Changes to a minibinder against a Bacillota DNA-binding protein

The target is a DNA-binding protein from a Bacillota bacterium.

Target sequence: MSLKINIHHIREDKSGQIKGQFSIRPQELDLPAPKDIWHPLIFDFVCTNAGDLYVLEGKLKSRTSHQCSRCLLPVEIPLEVDVHEQFSRHPDKEDEDIHHFIGDEIDIAEVLRENVILSLPIKPLCSPDCRGLCPHCGTDLNQASCDCKPQSVDPRLAVLEKLISK

Starting binder sequence: NKIEKVLKFYSKILLFLIEIKKNPKNKKISRKLRLAYFKFKFLLESLDPKLKKFFLDRIEEIFERYERRRRQ

Predicted complex (target, then binder):
Amino acid sequence: MSLKINIHHIREDKSGQIKGQFSIRPQELDLPAPKDIWHPLIFDFVCTNAGDLYVLEGKLKSRTSHQCSRCLLPVEIPLEVDVHEQFSRHPDKEDEDIHHFIGDEIDIAEVLRENVILSLPIKPLCSPDCRGLCPHCGTDLNQASCDCKPQSVDPRLAVLEKLISK
Amino acid sequence: NKIEKVLKFYSKILLFLIEIKKNPKNKKISRKLRLAYFKFKFLLESLDPKLKKFFLDRIEEIFERYERRRRQ
């Protein structure tokens, strides 16, 4: 339910560890939505008291659905993320890699969200050979052909090109 | 309207790219840029396929170049 690690039992135990697993619904992380994610994310972790820091290490596993960048059909891609993050009650303003927390509970939701987003594929493809969609009519060129002329220009694209050109 | 939102967001991504060139090792800016990239791709869902492909082609090319430089 809660994405928090209670470190009370290891607060005074340097090198003490808390091990566990979270089964996380994608909604709990507010992930950028691929349309058809329904698999829970499984996070196996160890949290260690390293003295002035608590070190979170683990593996986050799931499956994601993305749209193919060329034909827009769904592509299912496995998600496997190694997580290594540091937490402190006494954050050093000069060290942005150390997360702040208060009390005996470390909230890991945002850290997990960021680790997932950073692992997502930039250009998912259903196949290396995907031919994509016809830019004029939208026909899936992997399945069919169309009689659109190669030099057809959508007037909206000409206007947009002028607006974004540098 | 939908196209105006897309253009505004596209400009925001270009501004992030400028910031990253100033501070290429800054993980916070790199994280924000990657988040903005995926939010932008989601926003494209509101467009017809031709407009979606137009923006997708441009943003993916820019990001592939950025990712290639970052790995160097």
């Amino acid at each position: 339910m809660s994405l928090k690690i209670n470190i009370h039992h290891i607060r005074e135990d340097k090198s003490g560890q808390i091990k566990g697993q979270f089964s996380i619904r994608p909604q709990e992380l507010d992930l950028p939505a691929p349309k058809d994610i329904w698999h829970p994310l499984i996070f196996d972790f160890v949290c260690t008291n390293a003295g002035d820091l608590y070190v979170l290490e683990g593996k986050l596993k799931s499956r994601t659905s993305h749209q193919c960048s060329r034909c827009l059909l769904p592509v299912e891609i496995p998600l496997e993320v190694d997580v290594h993050e540091q937490f402190s009650r006494h954050p050093d303003k000069e060290d942005e890699d150390i997360h702040h927390f208060i009390g005996d509970e470390i909230d890991i939701a945002e850290v997990l969200r960021e680790n997932v987003i950073l692992s997502l594929p930039i250009k998912p493809l259903c196949s290396p050979d995907c031919r994509g969609l016809c830019p004029h009519c939208g026909t899936d060129l992997n399945q069919a052909s169309c009689d659109c002329k190669p030099q057809s220009v959508d007037p909206r694209l000409a206007v947009l090109e002028k607006l974004i050109s540098k | 309207n939908k196209i105006e939102k897309v253009l505004k967001f596209y400009s925001k991504i270009l501004l992030f790219l400028i910031e990253i060139k100033k501070n290429p090792k800054n993980k916070k800016i790199s994280r924000k840029l990657r988040l903005a990239y995926f939010k932008f791709k989601f926003l494209l869902e509101s467009l017809d396929p031709k407009l979606k492909k137009f923006f997708l082609d441009r943003i993916e090319e820019i990001f592939e170049r950025y990712e290639r430089r970052r790995r160097q």

All structures and effects on binding here are computed predictions, presumably reasonable but never measured.

1. What do K41M in helix 2 and R58E and F63Q in helix 3 do to the starting binder? They are predicted to impair binding, so the start remains the current lead. The design cannot be placed reliably. Plausibly it misses K41's hydrogen bond to the target's I122 backbone, F63's packing on that residue, or R58's salt bridge to target E161.

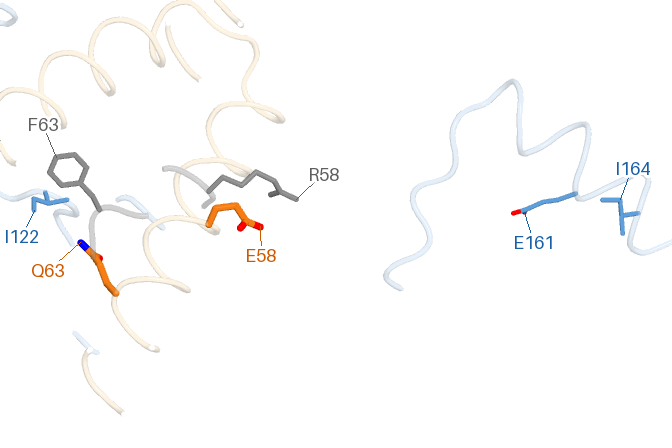
R58E and F63Q near target I122, E161 and I164, with old side chains gray, new ones orange and target residues blue. Each close-up shows one of several predicted models, with close polar atoms joined by dashes; the text counts only contacts that most of the models share.

2. How does the binder fare with R31I in helix 2 and L56Y and E64D in helix 3? Predicted affinity is higher, and this becomes the current lead. I31 gives up a salt bridge to target E114 but adds hydrophobic contact with I117, while D64 pairs with target K123. Y56 only grazes the surface. Any of these changes could contribute.

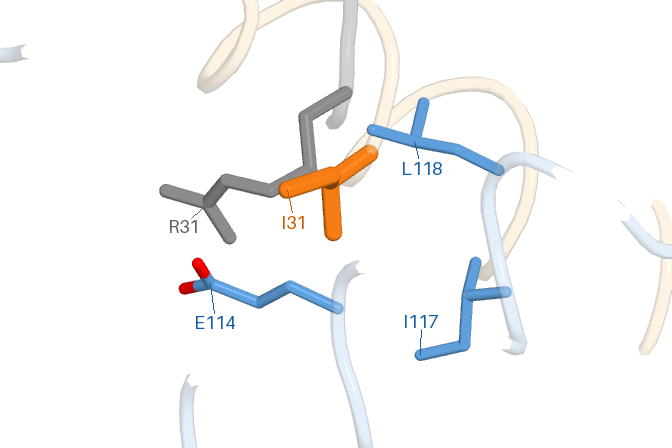
R31I beside target E114, I117 and L118.

3. What follows from L35E in helix 2 with F55L and F63R in helix 3? Affinity is expected to fall sharply, and no dependable binding arrangement emerges. L35 rests against target P32 and I117, F55 against L160, and F63 against I122, so disturbed hydrophobic packing is a possible cause.

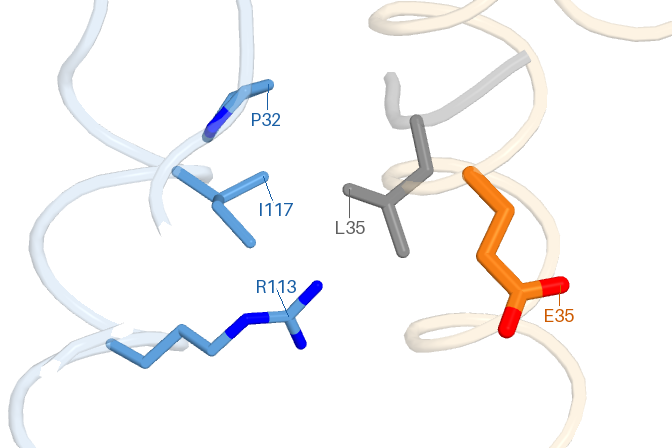
L35E laid onto the earlier pose, near target P32, R113 and I117.

4. Does E60K in helix 3 make a difference? It is predicted to impair binding. E60 lies against target K123, whereas lysine brings a positive charge close to both K123 and R70, which probably repel it.

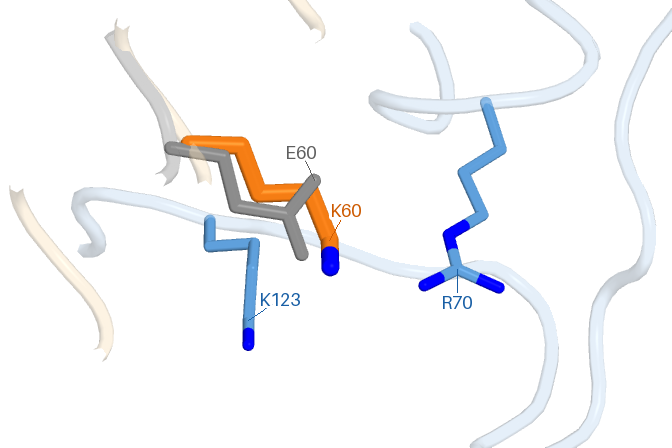
E60K with target R70 and K123.

5. What about E45W in helix 2 and F54K in helix 3? Predicted affinity is far lower, and the binder's placement is uncertain. E45 merely brushes target Q67, but F54 nestles among target L157, L160, E161 and I164. A charge in that largely nonpolar patch may be costly, though the bulky tryptophan could also interfere.

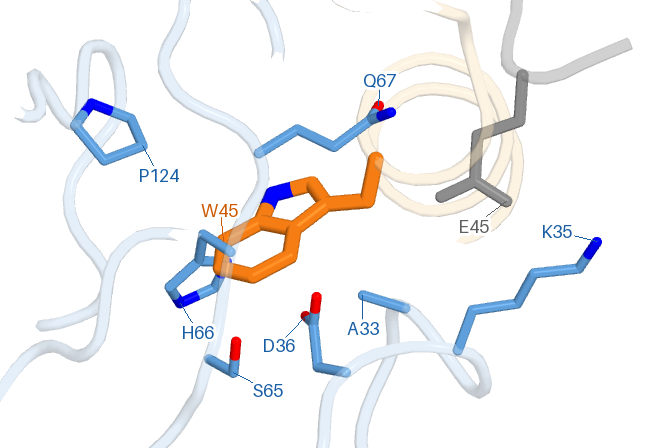
E45W laid onto the earlier pose, near target K35, D36, H66 and Q67.

6. How do L35D and E45Y in helix 2 combine with E60G in helix 3? Predicted binding is about the same, and the current lead stays. D35 trades nonpolar contacts for a salt bridge to target R113, Y45 meets target I37 and Q67, and G60 nearly loses touch with K123. Gains and losses may cancel.

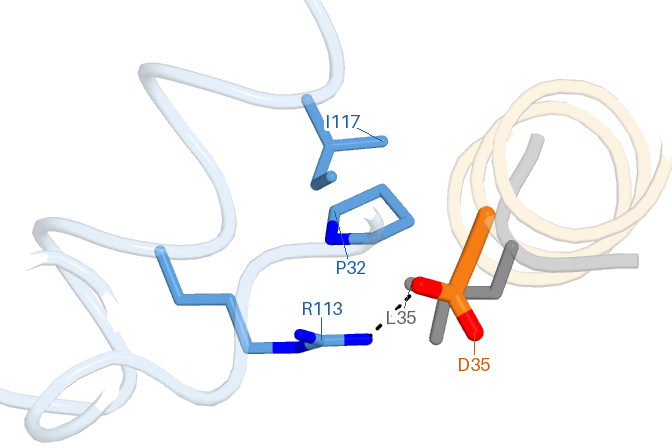
L35D among target P32, R113 and I117.

7. What happens with L7F in helix 1 and L51Q in helix 3? The pair is expected to reduce affinity. Position 7 moves from target L160 to R156 and L157, while Q51 loses leucine's hold on R156. Binder D48 also loses its salt bridge to R156, and F54 leaves L160 and I164, suggesting a wider disturbance of this patch.

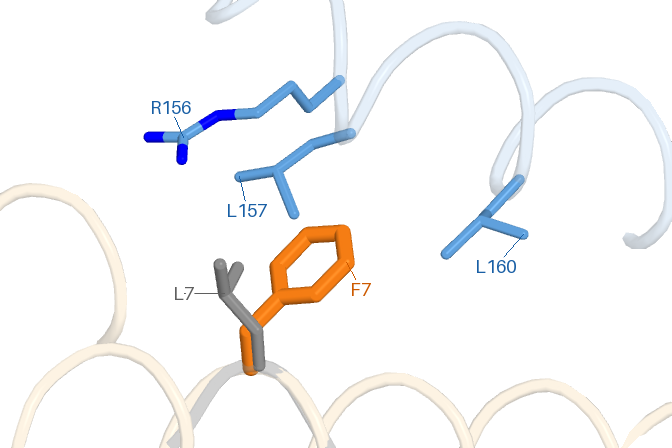
L7F near target R156, L157 and L160, with the old binder laid onto the new pose.

8. Does Y37N in helix 2 matter? Predicted affinity hardly moves, and the change is not kept. Asparagine preserves the hydrogen bond to the target's I122 backbone without the ring's packing. New contacts from binder F38, K41 and F42 may compensate.

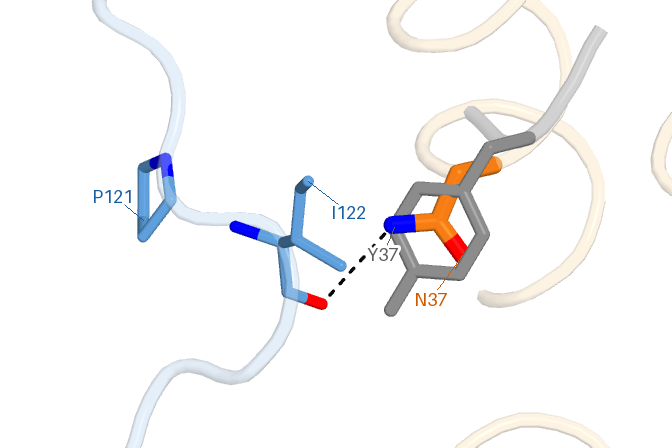
Y37N beside target P121 and I122.

9. What comes of Y37I in helix 2 with F54L and Y56T in helix 3? Binding is predicted to be similar, so the current lead stands. Binder I37 touches target I122 without a hydrogen bond, L54 retains only L157, and T56 settles against S69. The binder shifts, bringing its Y10 to target E161 and L14 to I164, perhaps offsetting the losses.

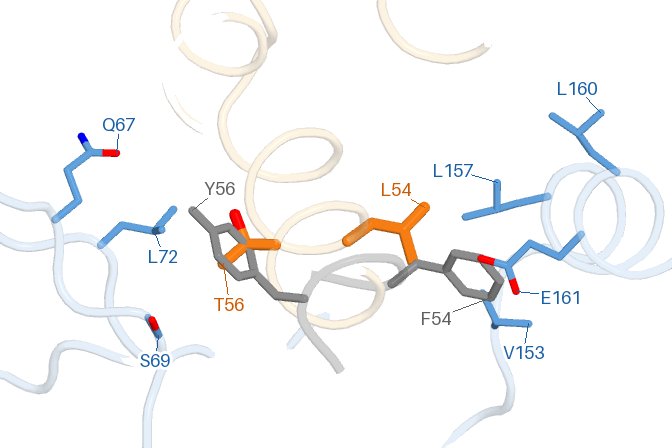
F54L and Y56T with target S69, L72, L157 and L160.

10. How does a design with R34M in helix 2 and F54Y in helix 3 compare? Its expected affinity is essentially unchanged, and it is not adopted. M34 loses contact with target L118 and a hydrogen bond to the L120 backbone. Y54 keeps the ring's hydrophobic contacts and hydrogen-bonds to target E161, possibly balancing this.

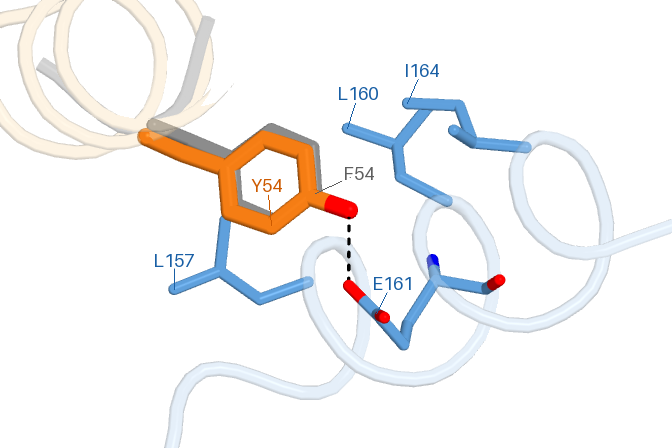
F54Y among target L157, L160, E161 and I164.

11. What is the effect of I31M in helix 2? Predicted affinity is lower. Both side chains lie against target E114, I117 and L118, so the contacts do not explain the difference.

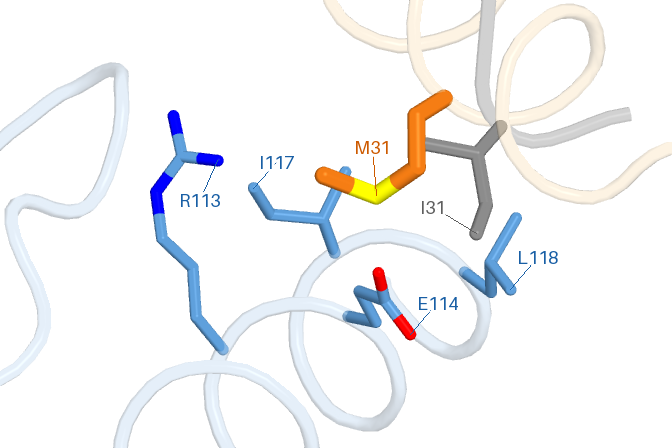
I31M beside target E114, I117 and L118.

12. Where do K52Q and E60N, both in helix 3, take the binder? They are predicted to improve binding greatly, making this design the current lead. Q52 stays against target L72 and adds a hydrogen bond to Q67. N60 stays against K123 and hydrogen-bonds to S69, including its backbone. Binder Y56 and K53 also gain hydrogen bonds, to target Q67 and the L133 backbone respectively. Amides can both donate and accept such bonds, which may suit this polar surface, but neither change can be credited alone.

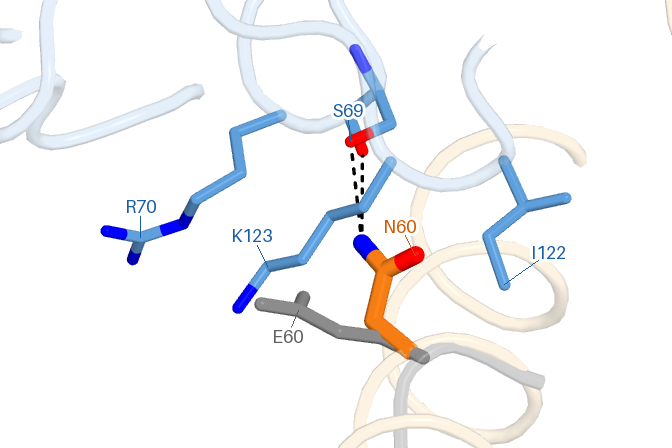
E60N near target S69, R70 and K123.

13. How does L7Y in helix 1 turn out? It is expected to reduce affinity. Tyrosine leaves target L160 for L163 and I164, hydrogen-bonding to the L163 backbone, while binder E45 approaches the similarly charged target D36. As with L7F, a ring may fit here less well than leucine.

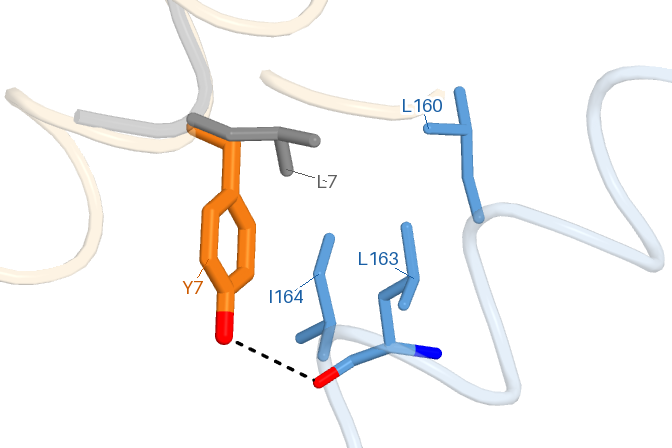
L7Y with target L160, L163 and I164.

14. What do K53W, F54V and R58L do together in helix 3? Predicted affinity drops steeply. W53 still contacts target L133 and P135 but loses the backbone hydrogen bond. V54 touches R156 and V159 instead of phenylalanine's broad patch, and L58 cannot pair with E161. Binder Y10, D48 and L51 lose contacts too, suggesting a loosened grip on the target's C-terminal helix.

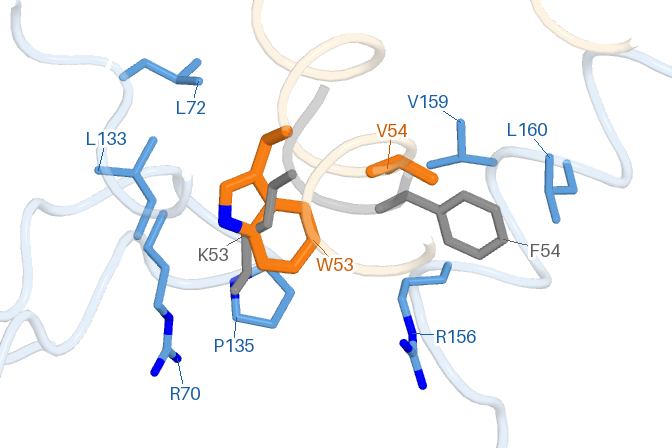
K53W and F54V near target L133, P135, R156 and V159.

15. And K53L alone, in helix 3? It is expected to enhance affinity and joins the current lead. Leucine gives up target P135 and the hydrogen bond to the L133 backbone, and sits against L72 and L133. This hydrophobic match seems to outweigh the losses, which include backbone hydrogen bonds from binder K50 and N60 to the target.

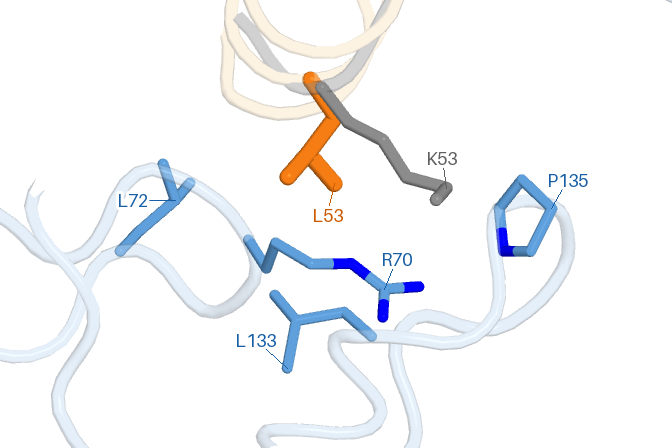
K53L beside target L72, L133 and P135.

16. What does R58L in helix 3 do by itself? It is predicted to impair binding. Arginine forms a salt bridge with target E161 and leans on I164, whereas leucine only skims I164. Binder K41 also loses its pairing with target D36. The lost charge pairs may contribute.

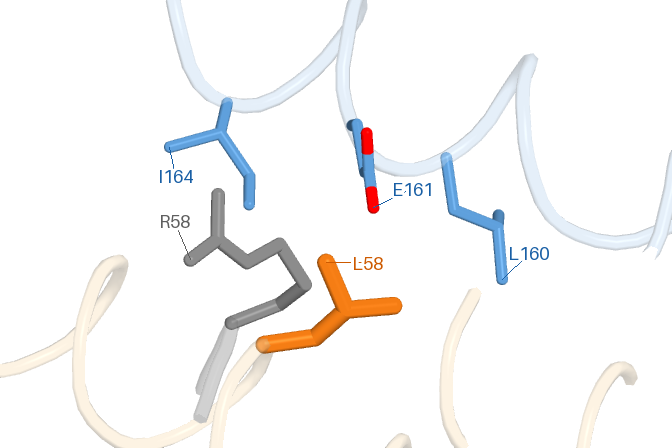
R58L near target L160, E161 and I164.

17. What if R58L comes with F9Q in helix 1? Predicted affinity is about level with the current lead, which is retained. The same salt bridges are lost, but L58 now rests more fully on target I164, which may compensate. Neither F9 nor Q9 makes lasting contact with the target, so any effect from that position is probably indirect.

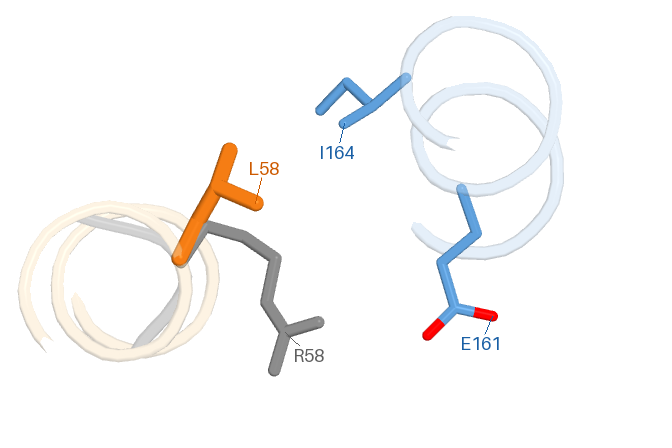
R58L with target E161 and I164.

The best design overall is design 15, which carries R31I, K52Q, K53L, L56Y, E60N and E64D. Its predicted binding is far better than the start's, and its interface is modelled with confidence.

Final binder sequence: NKIEKVLKFYSKILLFLIEIKKNPKNKKISIKLRLAYFKFKFLLESLDPKLQLFFYDRINEIFDRYERRRRQ

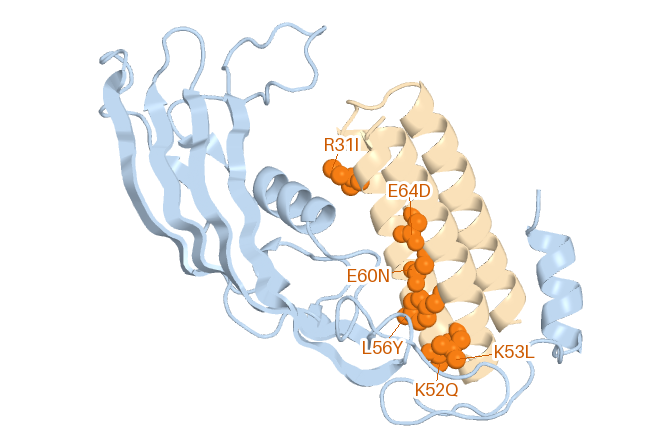
The whole final complex, with the target pale blue, the binder pale orange and side chains that differ from the start as orange spheres.

Against the target's C-terminal helix, around L160 and I164, the predictions favor a hydrophobic cluster of binder L7, Y10, F54 and F55, flanked by salt bridges from D48 to R156 and R58 to E161. Position 54 also accepts tyrosine or leucine in the combinations tried. Along target I117 to I122, they favor isoleucine over methionine at binder position 31, with packing from F38 and F63. R34 and Y37 hydrogen-bond to the target backbone there, although both appear replaceable.

Elsewhere on helix 3, they favor leucine at 53 against target L72 and L133, neutral hydrogen-bonding side chains at 52, 56 and 60 facing Q67 and S69, and an acid at 64 facing K123. They argue against a positive charge at 60, aromatic rings at 7, and R58L on its own. Lysine or valine at 54 also looks risky, though each appears only alongside other changes.